Scientist: Which surface does this 67-residue minibinder cover on its target, a YlxR family protein from Actinomycetota?

Target: MAPLRTCIGCRRTAPPGELQRVVRRPDGTLVIGRDLPGRGAWLCAGSLACVDLAARKRAFPRALRAEITPEAVTGLRAAVAERARMKGCATTGPETGTGPETGTREEYRR

Starting binder: PPLSREEKRIINSIIESLEDIIYDLQDILDELEARGNPEDAEIIRIIQIIIYYLDRIIEILERMLEQ

Predicted starting complex, target first:
Amino acid sequence: MAPLRTCIGCRRTAPPGELQRVVRRPDGTLVIGRDLPGRGAWLCAGSLACVDLAARKRAFPRALRAEITPEAVTGLRAAVAERARMKGCATTGPETGTGPETGTREEYRR
Amino acid sequence: PPLSREEKRIINSIIESLEDIIYDLQDILDELEARGNPEDAEIIRIIQIIIYYLDRIIEILERMLEQ
């Protein structure tokens, strides 16, 4: 059975493929990467809501055992959003053949 | 009878402590899985069971706070 992990935001327990692992680098930035060395924390993949919930309950410094600045969380939020856009771009074939409509910010914002 | 404010503070403190234990156990789990040592399979399974029950306890405590 695949070992489950728990999201530090909403506490949902799920297989690692449904979550994203976050690590704090020595310069204080938060990066996404399953194989990165160091202490990590798990969040529902692609979920800006779970990033925000974790920030509100101060879960990042608790889970990572380090000081986490608001700027680091903002950077993580942007990285989560960027990965979600890249996955959306990669999943459609020519999709519909005509260029993407400008990655509408609405469907994304979220 | 409803919980007092002091009882609610104590329960919230316990919930945070249990969450912090879960975070530590998940970090240990990540390290053991990264090492890939087959002899760690049993410990990994036990850690997962402990995390499961800690989360169940947290759910019960959260329901007590909602009364």
């Amino acid at each position: 059975m695949a070992p489950l992990r728990t999201c530090i935001g909403c506490r949902r327990t799920a297989p690692p493929g449904e979550l994203q692992r976050v690590v704090r680098r020595p310069d204080g930035t938060l990066v996404i990467g399953r194989d990165l060395p160091g202490r990590g924390a798990w969040l529902c993949a692609g979920s800006l809501a779970c990033v925000d919930l974790a920030a509100r309950k101060r879960a990042f410094p608790r889970a990572l055992r380090a000081e986490i600045t608001p700027e680091a969380v903002t950077g993580l939020r942007a990285a989560v959003a960027e990965r979600a856009r890249m996955k959306g771009c990669a999943t459609t074939g020519p999709e519909t053949g005509t260029g993407p409509e400008t990655g509408t910010r609405e469907e994304y914002r979220r | 009878p409803p919980l007092s404010r002091e009882e609610k503070r104590i329960i919230n403190s316990i919930i945070e402590s249990l969450e912090d234990i879960i975070y530590d156990l998940q970090d240990i789990l990540d390290e053991l899985e990264a090492r890939g040592n087959p002899e760690d399979a049993e410990i990994i399974r036990i850690i997962q069971i402990i995390i499961y029950y800690l989360d169940r306890i947290i759910e019960i405590l959260e329901r007590m706070l909602e009364q």

Colleague: Two binder helices lie across an arginine-rich face, which also includes the target's P3, T6, I8 and W42. All structures and binding effects here are computed, not measured. Each design is made from, and compared with, the best so far, the incumbent.

Scientist: With D24W and L29Y, does the binder become less sticky?

Colleague: Yes, far less, the predictions say. Binder position 24 loses its salt bridges to target R39 and R65, position 29 moves from target R5 to P3, and the pose shifts. The lost charge pairing may matter, but neither substitution can be blamed alone.

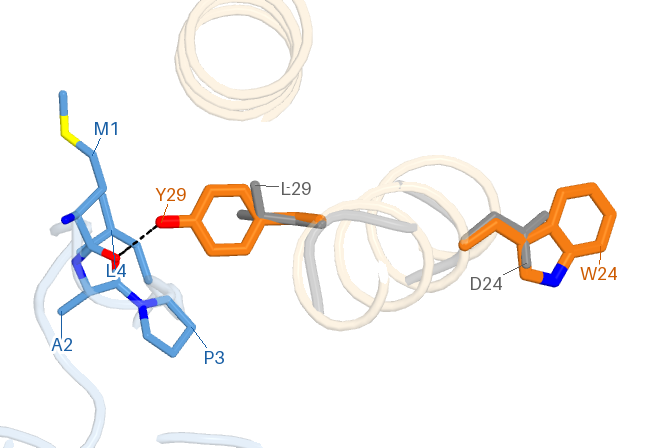
D24W and L29Y near target M1 to L4 (blue), with old side chains gray, new ones orange, and the old binder overlaid on the new pose. Dashes in these pictures mark polar contacts in a single prediction; the text follows the consensus of the predictions, so the two can differ.

Scientist: How does D55Y affect the bound state?

Colleague: It is predicted to be destabilised. Tyrosine touches target T6 and R11 but gives up the salt bridge to R11, while binder E19 loses its bridge to target K57.

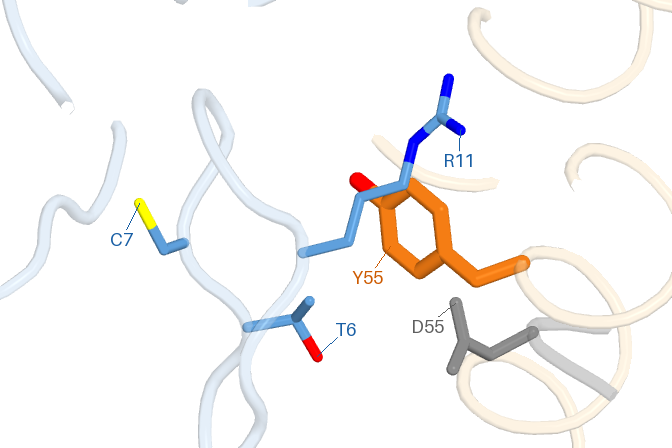
D55Y with target T6, C7 and R11.

Scientist: Could D27E boost affinity?

Colleague: No, predicted binding falls. The aspartate pairs with target R39, whereas glutamate finds no lasting partner and the binder shifts. Since the charge is unchanged, side-chain length seems to matter here.

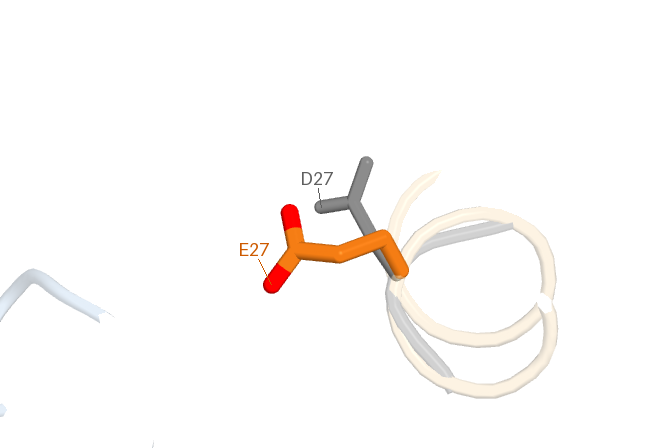
D27E, with the old binder overlaid on the new pose.

Scientist: Does Q48M loosen the binder's grip?

Colleague: No, the modelled grip is about equal. Methionine keeps contact with target P3 and trades a hydrogen bond to the target's L4 backbone for packing against that residue, perhaps an even exchange. The starting design remains the incumbent.

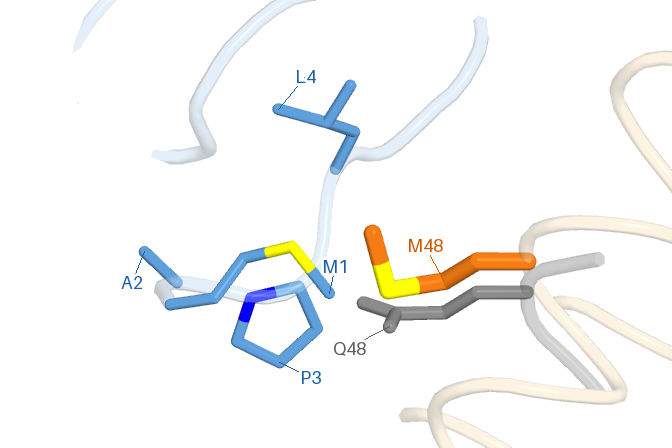
Q48M with target M1 to L4.

Scientist: What does P1S do to the complex?

Colleague: It is computed to stabilise it, and this design becomes the incumbent. Neither proline nor serine at the binder's tip keeps hold of the target. Binder D20 gains packing against target R62, but the contacts offer no clear explanation.

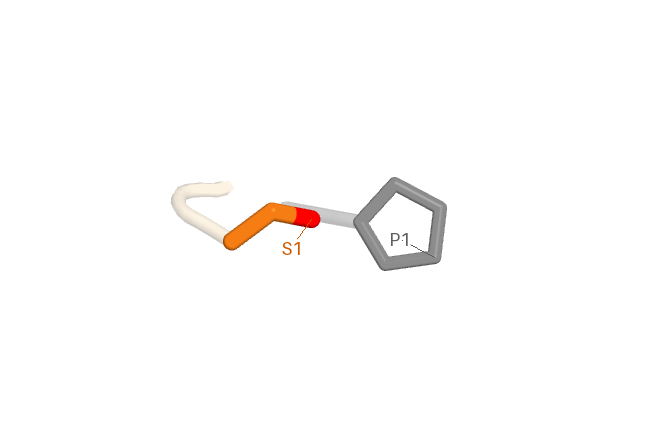
P1S, with no target residue close enough to draw.

Scientist: Might E62D strengthen binding?

Colleague: No, it is expected to weaken it. The shorter acid still pairs with target R11, but binder D55 loses its own bridge to that arginine, hydrogen-bonding to target T6 and T13 instead. Glutamate's reach may let both acids share the arginine.

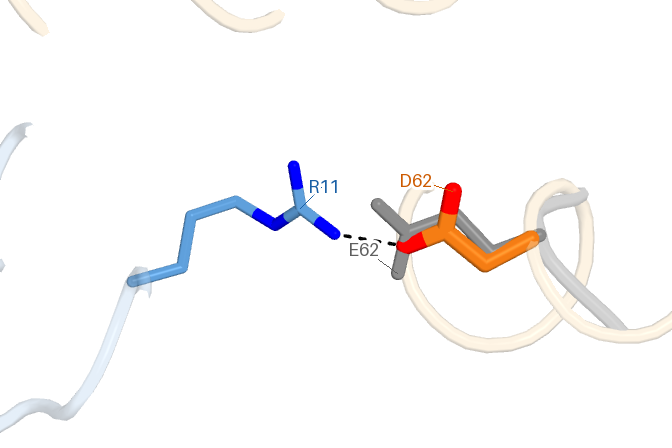
E62D with target R11, the old binder overlaid on the new pose.

Scientist: Is the binder less sticky with D55L?

Colleague: No, it is predicted to be stickier, so D55L joins P1S in the incumbent. Leucine gives up the bridge to target R11 and rests against target T6 and R11. Tyrosine touches the same residues yet fares worse, so a smaller nonpolar group probably fits their carbon atoms better.

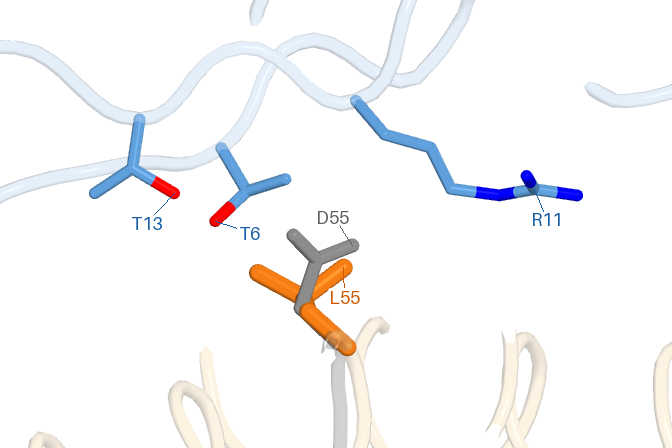
D55L with target T6, R11 and T13.

Scientist: How would you characterise the impact of I44V?

Colleague: The bound state's computed stability is essentially unaltered. Valine, a carbon smaller, still reaches target P3. The incumbent keeps isoleucine.

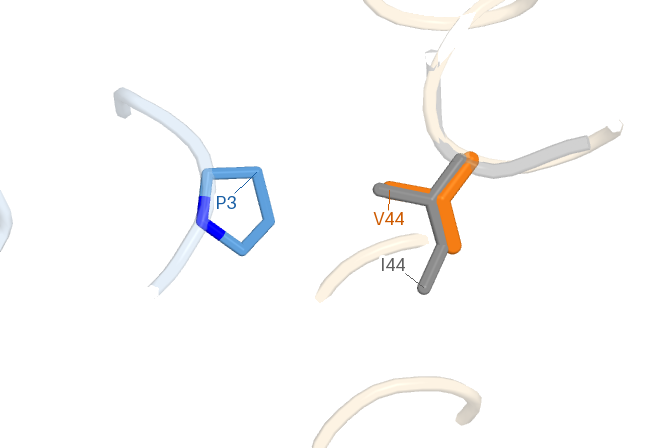
I44V with target P3.

Scientist: Could E33R raise affinity?

Colleague: No, predicted affinity drops sharply. In the incumbent, glutamate pairs with target R5 and R34. Arginine still touches target P3, but loses those bridges and puts positive charge beside target R5, which probably repels it.

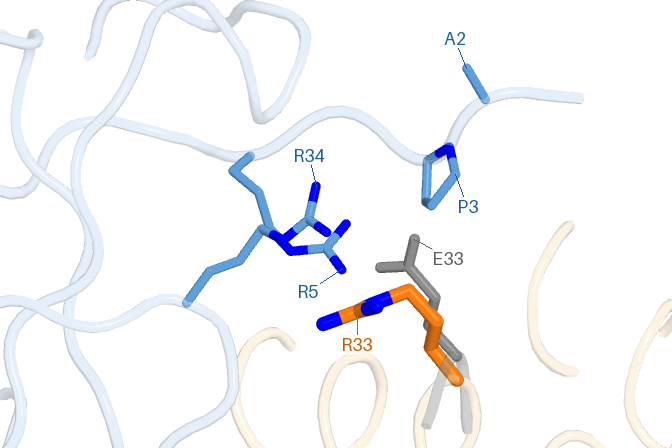
E33R with target A2, P3, R5 and R34.

Scientist: Does E31D weaken the binder's hold?

Colleague: No, the modelled hold is about the same. Neither acid engages the target consistently, which may be why length matters little. The incumbent stands.

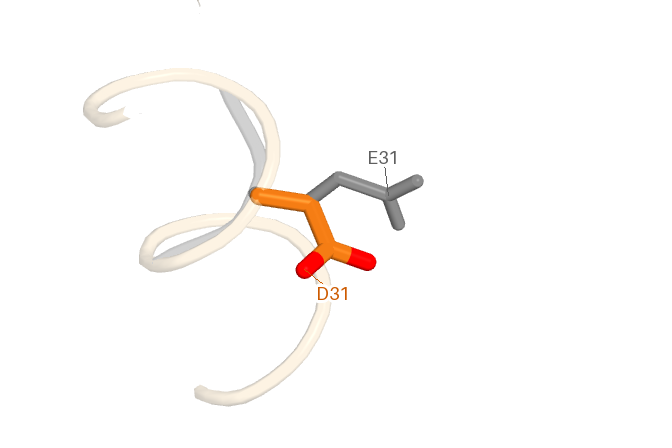
E31D, with no target residue close enough to draw.

Scientist: What happens to the bound state with E33L?

Colleague: Its predicted stability hardly changes, so glutamate stays. Leucine keeps contact with target P3 but loses the bridges to target R5 and R34, while binder Q26 gains contact with target W42. Those bridges seem dispensable, suggesting that E33R suffers mainly from repulsion.

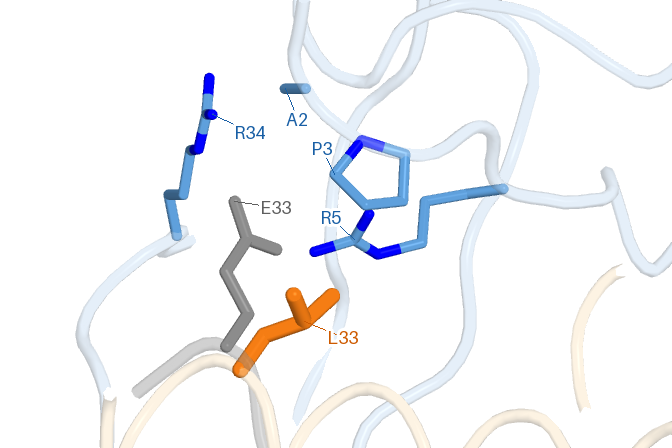
E33L with target A2, P3, R5 and R34.

Scientist: Could Y23I with D27Q improve binding?

Colleague: No, computed binding is far weaker. Isoleucine keeps the ring's contacts with target I8 and A63 but misses R62. Glutamine exchanges the salt bridge to target R39 for hydrogen bonds to the target's G38 and G40 backbone. Binder L55 also loses its packing. Either substitution could be responsible.

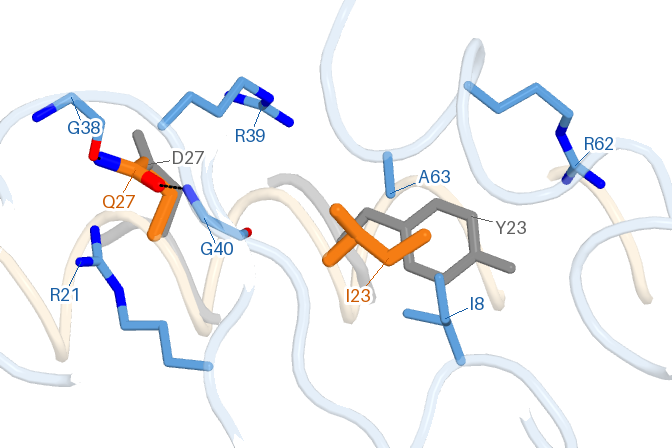
Y23I and D27Q with target I8, G38, R39, G40, R62 and A63.

Scientist: Does Q26Y make the binder less sticky?

Colleague: Yes, according to the prediction. Like glutamine, tyrosine lies against target R5 and T6 and bonds to the T6 backbone. It even adds a hydrogen bond to that threonine. However, binder I44 parts from target P3, and binder L55 from target T6, so the ring may disturb nearby packing.

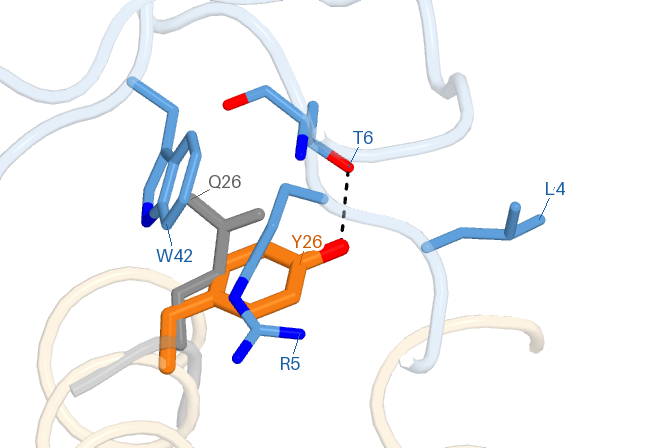
Q26Y with target L4, R5, T6 and W42.

Scientist: How does the complex respond to D30Y?

Colleague: It is modelled as less stable. Aspartate bridges target R5 and R21 and hydrogen-bonds to target W42. Tyrosine still touches target R21 and W42, and hydrogen-bonds to R21 and the target's R34 backbone, but that apparently cannot replace the charge.

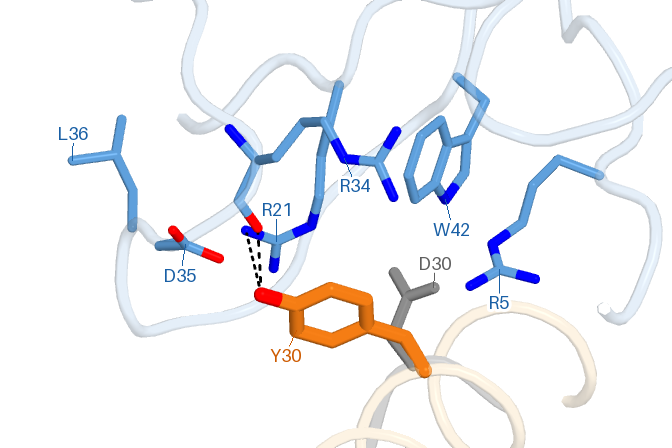
D30Y with target R5, R21, R34 and W42.

Scientist: Might Y23F with E33D boost affinity?

Colleague: Yes, predicted binding improves, and both enter the incumbent. Phenylalanine retains contact with target I8, R62 and A63 without the hydroxyl. Aspartate keeps target P3 and the bridge to R5, though not to R34, and binder Q26 gains contact with target W42. Neither substitution appears alone, so the credit cannot be divided.

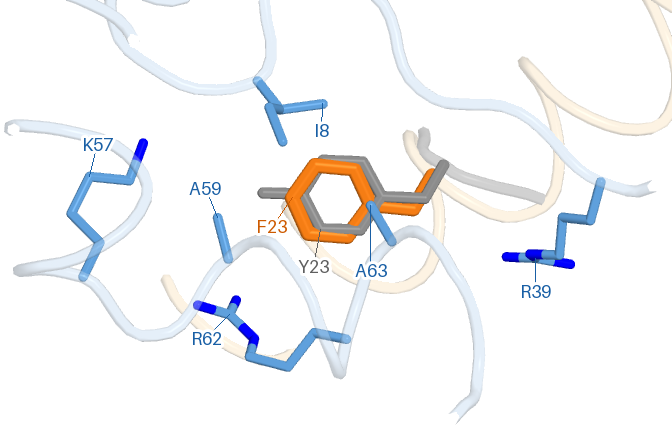
Y23F with target I8, R39, K57, A59, R62 and A63.

Scientist: With D30I and D33Y, does the grip loosen?

Colleague: Yes, the predicted grip is far weaker. Isoleucine touches target R5 and W42 but forfeits the salt bridges and hydrogen bond of binder D30. Tyrosine engages target M1, A2 and P3, abandoning its position's bridge to target R5. Removing both acids beside that arginine plausibly costs more than the new contacts return.

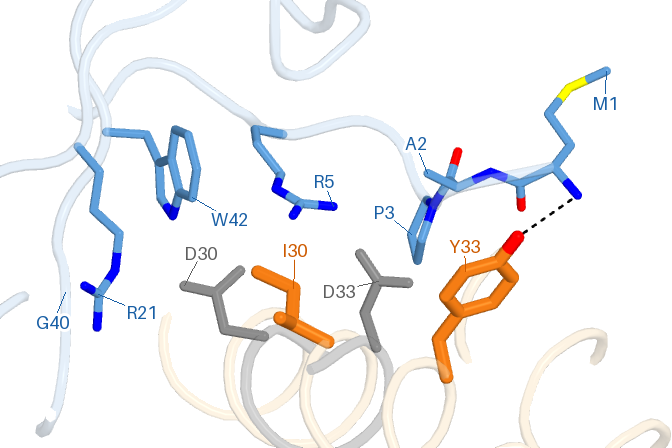
D30I and D33Y with target M1, A2, P3, R5, R21 and W42.

Scientist: Which design is best overall?

Colleague: The one carrying P1S, Y23F, E33D and D55L, predicted to be far better than the start, with a confidently modelled interface.

Its sequence: SPLSREEKRIINSIIESLEDIIFDLQDILDELDARGNPEDAEIIRIIQIIIYYLLRIIEILERMLEQ

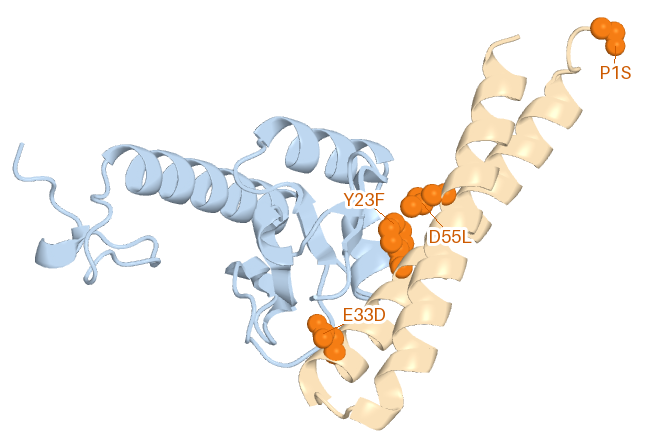
The final complex, target pale blue and binder pale orange, with side chains that differ from the start as orange spheres.

Scientist: What does this target want from a binder?

Colleague: The predictions favour a first helix lined with acids facing the target's positive charges: binder E19 against target R11, K57 and R62, binder D20 against target R62, binder D24 and D27 around target R39, and binder D30 between target R5 and R21. Among them, they favour an aromatic ring at binder position 23, over target I8, R62 and A63, and glutamine at 26, bonding to the target's T6 backbone. On the second helix, leucine at 55 and glutamate at 62 suit target R11.

Binder positions 31, 44 and 48 tolerate the substitutions tried, and 33 accepts an acid or leucine. The predictions argue against positive charge at 33, tyrosine at 26, 30 or 55, stripping the central acids, and assuming that aspartate and glutamate are interchangeable at 27 or 62.